Tuning a minibinder against a MerR family regulator

The target is a transcriptional regulator of the MerR family from a Chloroflexota bacterium, possibly just one domain of it. The site is a largely hydrophobic patch formed by neighboring helices and the loop between them.

Target sequence: MTNLPQDEPLFQISVVSKIIGIHQQTIRSYERMGFVRPARSNGNTRLFSSRDIDQIGQIVSWISDLGLNLAGVEVMLRMQTQINDLETKTRSLEEENARLRQQIDPPNSHRMDNDDDQEFGANFLKRFQ

Starting binder, 63 residues: MTDDEEIELLWEMDRTGDPEVQKEAARRFARLFQDAAARGDSDLYRRAVSGFIEVYLDWRRSR

This is the structural model for those sequences.
């Protein structure tokens, strides 16, 4: 559907297992639970995208670092969609606010040069994953 | 300690802004909502899930 680079199905399960450091059986159980849905190749082999790997890594981190059980993982996955939607809307509103402020303020009073120290939305999602 | 008293403590831990303290607050909120789910306490569940999500996001932001 979306053809973002991180959605490209590139990695076999053995590679994902080595990258994340979990057994292939655990990855298969996550697929059965619906936590990830890897693509299938011509030979019916699972192929995982970078997004799939990031999601599996996130699930592992929630369990190992925060003590979530699998029901808690389901809660977090549902809330991840809601968090992403809210961050997108917040970013849109901030952009509209900045646009409106520029209509009121003269151009010489607009934002000074600033590094990327002030991040919203996109960098949060990157760190979340 | 009552559940209300524990929730107040977890919010105080979050307000420290210290990522290690916030991580522990998130772990304790997670235990609360998982225990609440197991015993069918839907009011505690909702409060603890909400607290967990907010503290988790604060922790991610602070580290």
């Amino acid at each position: 559907m979306t053809n973002l680079p991180q959605d490209e199905p590139l990695f076999q399960i053995s590679v994902v297992s080595k990258i994340i450091g979990i057994h292939q059986q655990t990855i298969r159980s996550y697929e059965r639970m619906g936590f990830v849905r890897p693509a299938r190749s011509n030979g019916n082999t699972r192929l995982f995208s970078s997004r799939d790997i990031d999601q599996i890594g996130q699930i592992v981190s929630w369990i190992s670092d925060l003590g979530l059980n699998l029901a808690g993982v389901e809660v977090m996955l549902r809330m991840q969609t809601q968090i992403n939607d809210l961050e997108t809307k917040t970013r849109s509103l901030e952009e509209e606010n900045a646009r409106l402020r520029q209509q009121i303020d003269p151009p010489n009073s607009h934002r000074m040069d600033n590094d990327d120290d002030q991040e919203f939305g996109a960098n949060f999602l990157k760190r979340f994953q | 300690m009552t559940d209300d008293e524990e929730i107040e403590l977890l919010w105080e831990m979050d307000r420290t802004g210290d990522p290690e303290v916030q991580k522990e607050a998130a772990r304790r909120f997670a235990r609360l909502f998982q225990d609440a789910a197991a015993r069918g306490d839907s009011d505690l569940y909702r409060r603890a899930v909400s607290g967990f999500i907010e503290v988790y996001l604060d922790w991610r932001r602070s580290r």

The target's helices contribute Q58, W62, D65, L66, G72, V75, M76 and M79, and the loop supplies G67, L68 and N69. The binder meets them with its second and third helices. Every structure and effect here comes from a prediction model, and nothing is measured in the lab. Each mutant is built on and compared with the template, meaning the best design so far. Edited positions always belong to the binder, and the residues they touch to the target.

The first mutant combines A30F and F52S. A30, in helix 2, only grazes L66 and L68, while F52, in helix 3, rests against L66, L68 and M76. Computed binding goes down sharply, and the model cannot place the binder reliably. Serine gives up a broad hydrophobic surface and a ring at 30 may not fit, so either edit could be responsible.

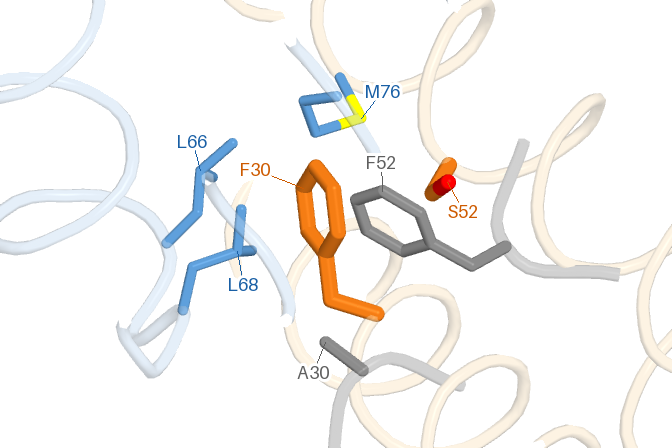
A30F and F52S near L66, L68 and M76, with old side chains gray, new ones orange and target residues blue. Only one of the repeated predictions is pictured each time, with dashes for its possible hydrogen bonds; the text counts only contacts that most of the models share.

Next come K23R, I53L, L57P and R60L. K23 lies against D65, I53 against M79 and L57 against F124, while R60 touches F128 and hydrogen bonds to its backbone. Predicted binding is much weaker, with no dependable arrangement of the chains. Proline inside helix 3 is a natural suspect because it interrupts helical hydrogen bonding, but the edits cannot be separated.

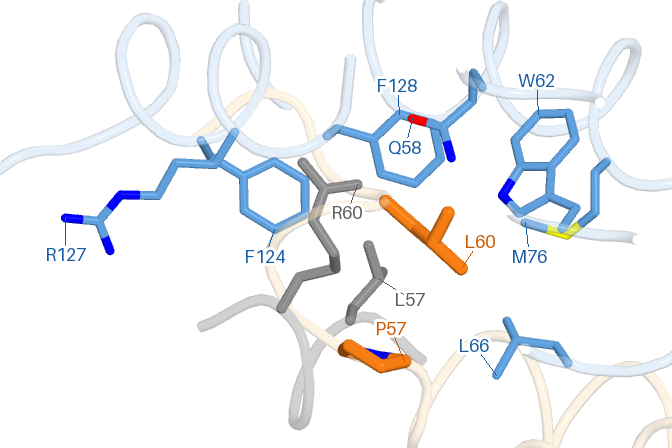
R60L and L57P overlaid on the earlier pose, with W62, F124, R127 and F128 among the target residues.

I53L and E54I change adjacent positions in helix 3. I53 touches M79, and E54 has no lasting contact with the target. Computed binding goes up, and this becomes the template. L53 reaches M76 as well as M79, while I54 stays off the interface. Leucine branches farther from the backbone, which may suit the flexible methionines, though an indirect contribution from E54I is possible.

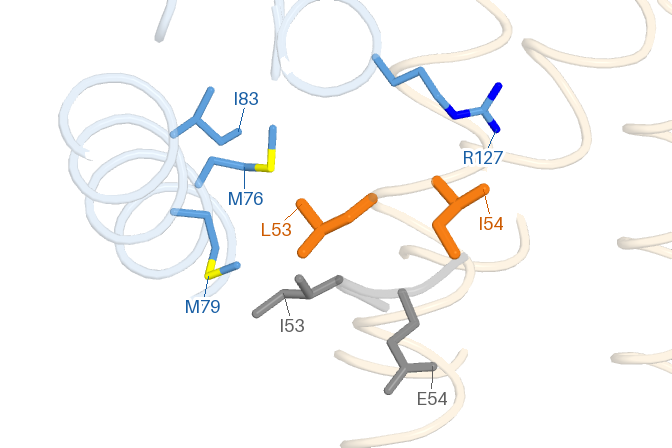
I53L and E54I with M76, M79, I83 and R127.

K23D is paired with F33M, both in helix 2. K23 sits against D65, and F33 covers L68 and G72. Predicted binding is far weaker, and the complex has no trustworthy pose. Aspartate would put a negative charge beside the target's acidic D65, and methionine lacks a flat ring to lay over the glycine. Both explanations are plausible.

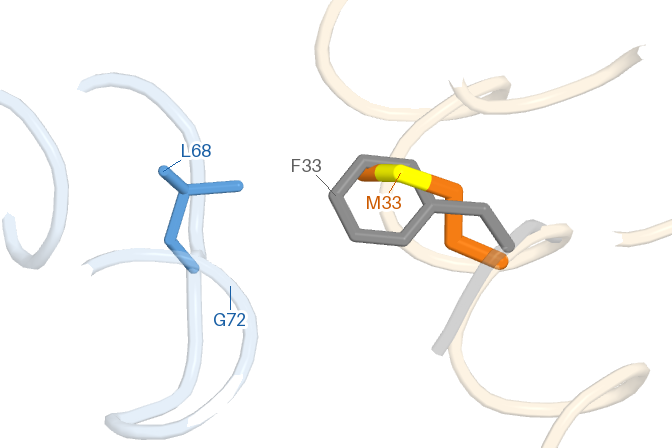
F33M overlaid on the earlier pose, beside L68 and G72.

F52M alone replaces the ring that contacts L66, L68 and M76. Computed binding goes down. M52 keeps only M76. Elsewhere, Q34 loses its hydrogen bond to the G67 backbone, W59 trades L66 for D65, and F33 picks up V75. Methionine is hydrophobic, but its slim chain apparently fills the space by the leucines less well.

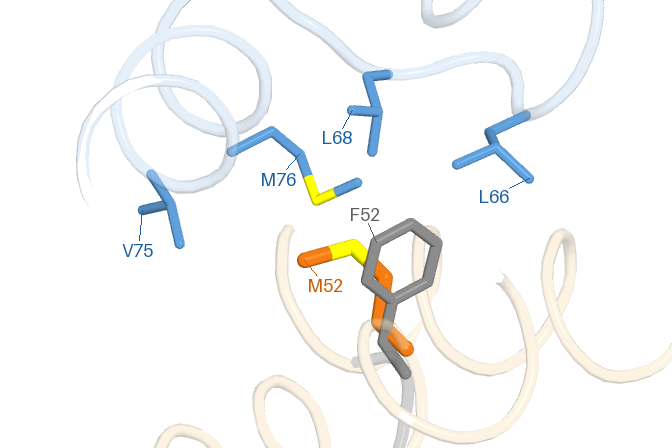
F52M with L66, L68, V75 and M76.

Q34N shortens a helix 2 side chain by one carbon. Q34 hydrogen bonds to the backbone of G67 and N69 and lies along L68 and N69. The predicted binding is much weaker. N34 still bonds to G67 and N69, but loses the N69 backbone bond and the L68 contact. K23 moves from D65 to L66, W59 leaves L66, A30 meets L68 and V49 meets V75. The shorter amide probably reaches the loop only by shifting the binder.

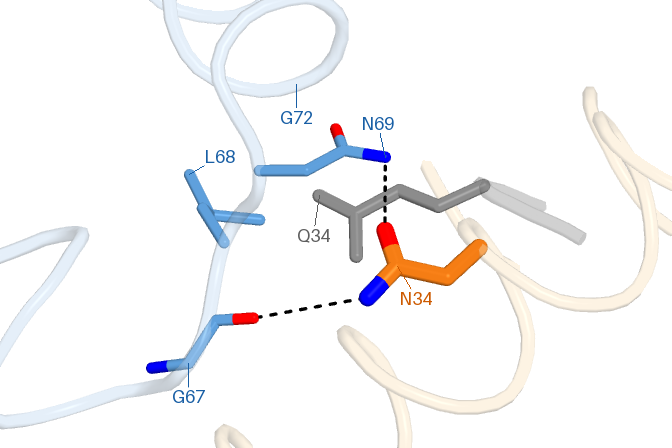
Q34N beside G67, L68, N69 and G72.

F52L with L53F swaps the order of a ring and a leucine. F52 touches L66, L68 and M76, and L53 touches M76 and M79. Computed binding is about the same, so the template stays. L52 loses L66, while F53 adds Q80, I83 and F128. K23 forms a salt bridge with D65, A26 meets L66 and F33 meets V75. However, Q34 loses its G67 bond, and Y56 loses both its hydrogen bond to W62 and its M76 contact. Gains and losses seem to cancel.

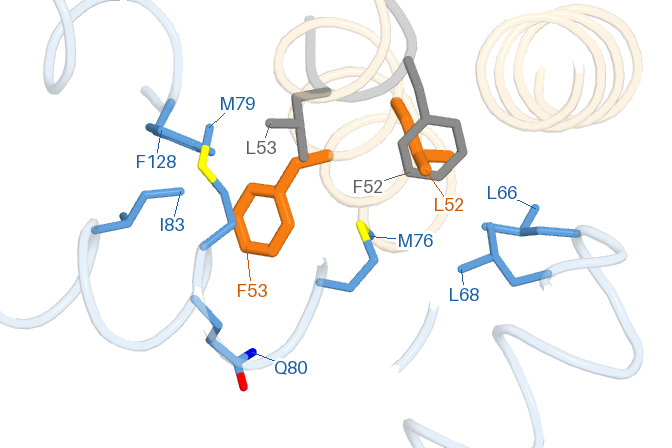
L53F and F52L with L66, L68, M76, M79, Q80, I83 and F128.

The next mutant carries Q34T and D58Y. Q34 holds the backbone of the target's loop, whereas the binder's D58 makes no consistent contact. Computed binding goes down a long way, leaving the binder's position uncertain. Threonine is probably too short to replace glutamine's bonds, which fits the asparagine result, although D58Y may contribute.

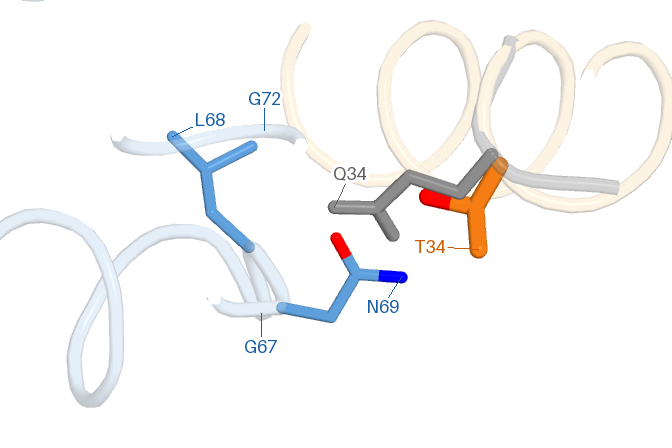
Q34T overlaid on the earlier pose, next to G67, L68, N69 and G72.

R27P, Q34N, F52G and Y56I arrive together. R27 bonds to the D65 backbone and leans on L66, Q34 binds the loop, and F52 covers L66, L68 and M76. Y56 hydrogen bonds to W62 and presses against W62, L66 and M76. Predicted binding is far weaker, and no reliable complex emerges. Q34N is already costly alone, and the other edits remove rings and add residues that destabilize helices, so little can be learned about any one position.

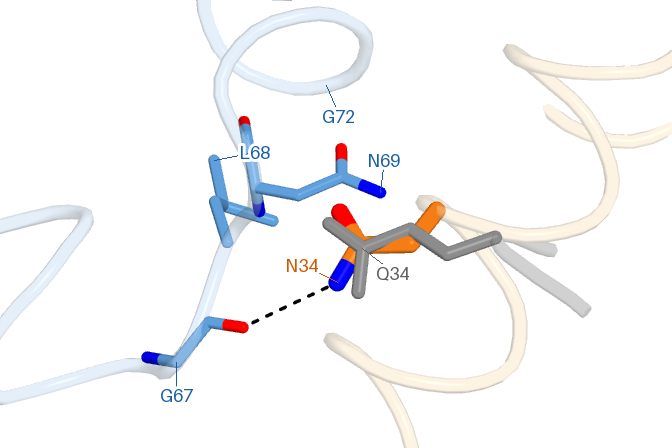
Q34N with G67, L68, N69 and G72.

A26L enlarges a helix 2 residue that just brushes L66. Predicted binding is stronger, and the edit joins the template. L26 now sits firmly against L66, while W59 gives up its contact there. Since this is a single edit, the gain belongs to it, most likely because leucine fills a gap that alanine leaves beside a hydrophobic side chain.

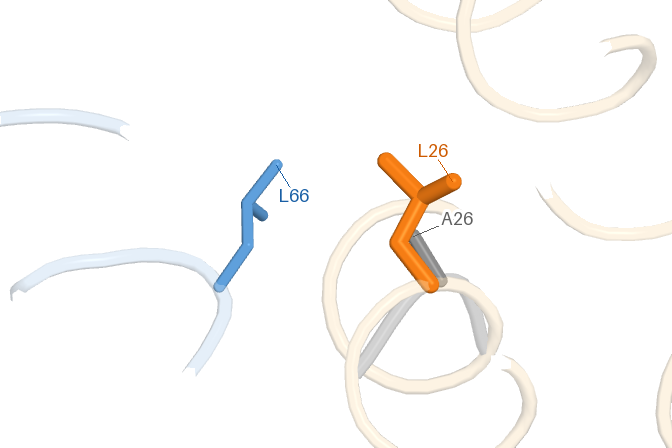
A26L next to L66.

One position along, R27Y replaces the arginine that bonds to the D65 backbone and lies against L66. Computed binding goes down steeply, and the model finds no convincing placement. Arginine offers a long, flexible stem tipped with hydrogen bond donors, and a rigid tyrosine probably cannot reach the backbone carbonyl in the same way.

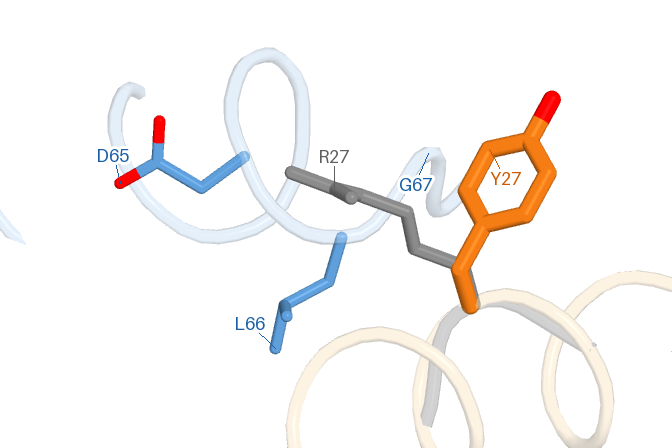
R27Y overlaid on the earlier pose, near D65, L66 and G67.

R27I is then combined with L53F. R27 contacts D65 and L66, and L53 in this template rests on M79. Again predicted binding is much weaker. I27 keeps L66 but cannot bond to the D65 backbone, while F53 touches M79 and I83. Because L53F was tolerated alongside F52L, the lost hydrogen bond is the likelier cause, though this mutant does not isolate it.

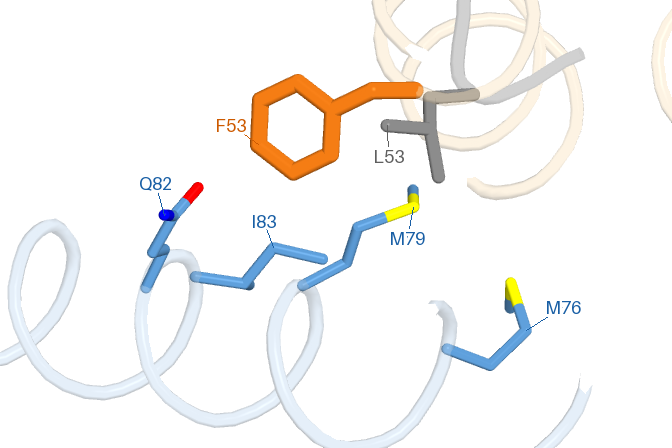
L53F with M76, M79, Q82 and I83.

V21I adds a carbon to a helix 2 residue with no regular target contact. Computed binding is essentially unchanged, and the edit is not kept. I21 also stays clear of the target, so the extra hydrophobic surface presumably has nothing there to cover.

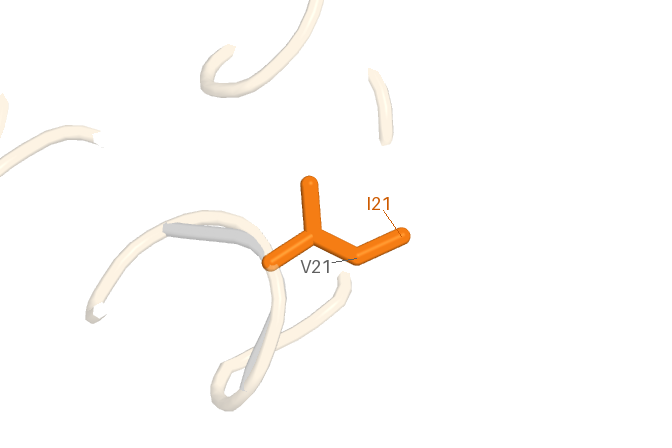
V21I, with the old binder overlaid on the new pose and no target residue close enough to draw.

S42R, V49L, S50R and R60Q all fall in helix 3. V49 is at the edge of contact with V75, and the others, including R60 by now, have no persistent partner. Computed binding goes up, and all four edits enter the template. L49 settles against V75, the other new residues stay off the target, and F33 loses G72. Leucine's longer reach is the simplest explanation, but the other edits could matter through charge or helix stability.

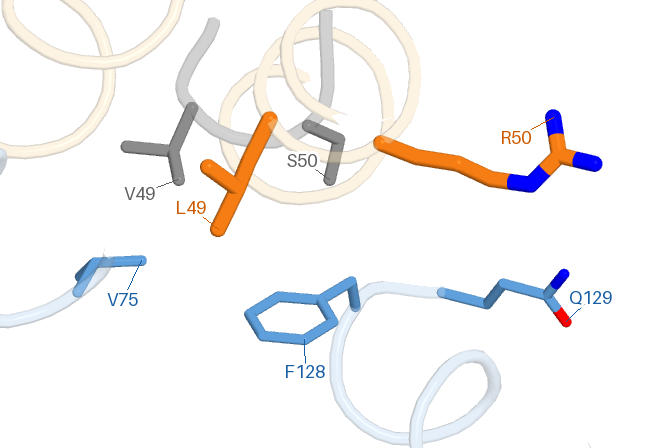
V49L and S50R with V75, F128 and Q129.

Another helix 3 mutant has R46Q, L49F, R50K and L53A. L49 touches V75, L53 touches M76 and M79, and neither arginine holds a steady contact. Predicted binding is weaker. F49 spans V75 and M79, A53 keeps M79 but loses M76, and Q46 and K50 remain unengaged. The larger ring may fail to make up for the space opened at 53, although no edit is tested separately.

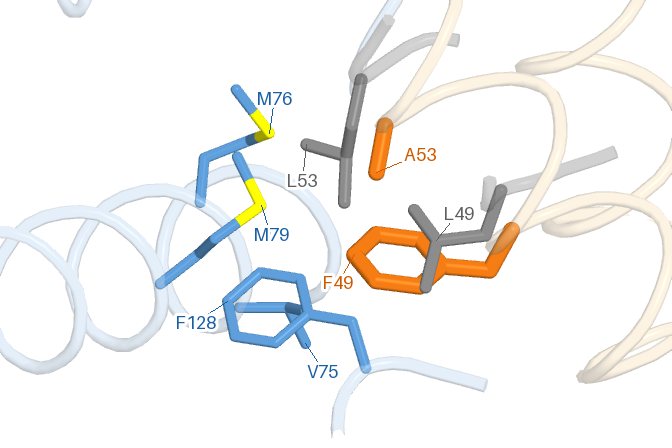
L49F and L53A with V75, M76, M79 and F128.

A30L comes with R46I. A30 makes only glancing contact with L66 and L68, and R46 has no stable target partner. Computed binding goes down heavily, with no well-defined docking. Leucine may be too bulky for the space at 30, or losing the arginine may disturb the binder itself.

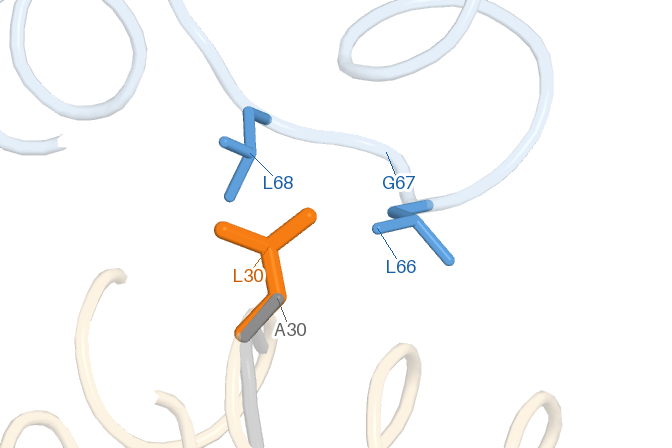
A30L overlaid on the earlier pose, beside L66, G67 and L68.

R46I by itself changes just that unengaged arginine. Predicted binding holds about level, and the template is retained. I46 does not engage the target either. This points to A30L as the cause of the previous drop. Together with the A30F mutant, it suggests that position 30 lies too close to the target to accept a large side chain.

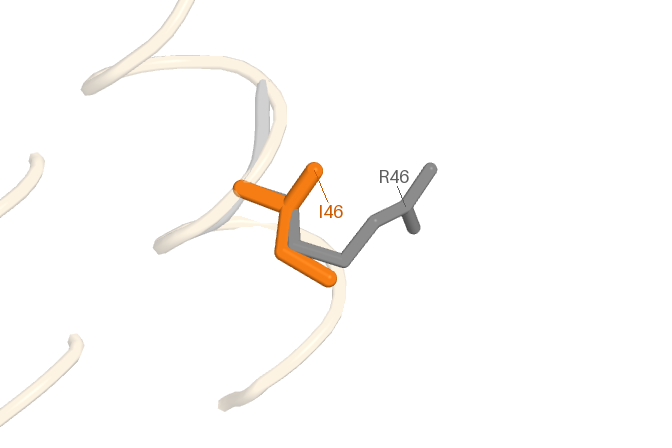
R46I, with the old binder overlaid on the new pose and no target residue near enough to draw.

The best design overall is the current template, carrying A26L, S42R, V49L, S50R, I53L, E54I and R60Q. Its predicted binding is far stronger than that of the starting binder, and its interface is modelled with confidence.

Final sequence: MTDDEEIELLWEMDRTGDPEVQKEALRRFARLFQDAAARGDRDLYRRALRGFLIVYLDWQRSR

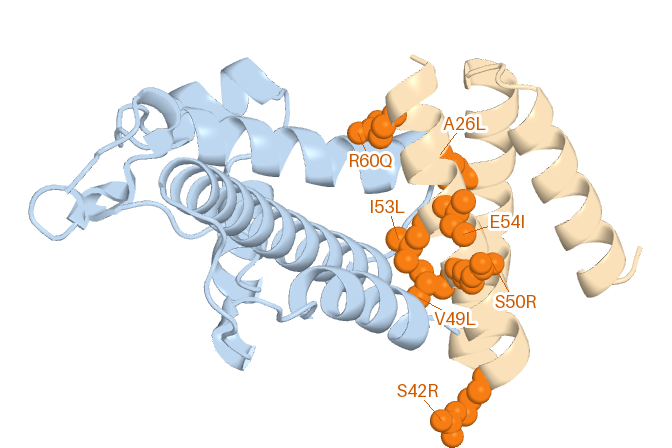
The final complex, with the target pale blue, the binder pale orange and side chains that differ from the start as orange spheres.

For this target, the predictions favor a fitted hydrophobic surface bordered by hydrogen bonds to the target's backbone. The binder's F52 covers L66, L68 and M76, F33 rests on L68, and Y56 lies over W62, L66 and M76 while bonding to W62. Leucines extend that surface, with L26 on L66, L49 on V75 and L53 on M76 and M79, though only L26 is shown to help on its own. Along the polar edge, the predictions favor arginine at 27 for the D65 backbone and glutamine at 34 for the backbone of G67 and N69, with K23 kept beside D65.

They argue against shortening Q34, replacing R27 with a side chain that cannot make its bond, putting methionine or something tiny at 52, and adding bulk at 30. Proline within the helices and an acid facing D65 also look unwise, though both appear only in combination. Hydrophobic substitutions away from the interface, at 21 and 46, bring no predicted benefit.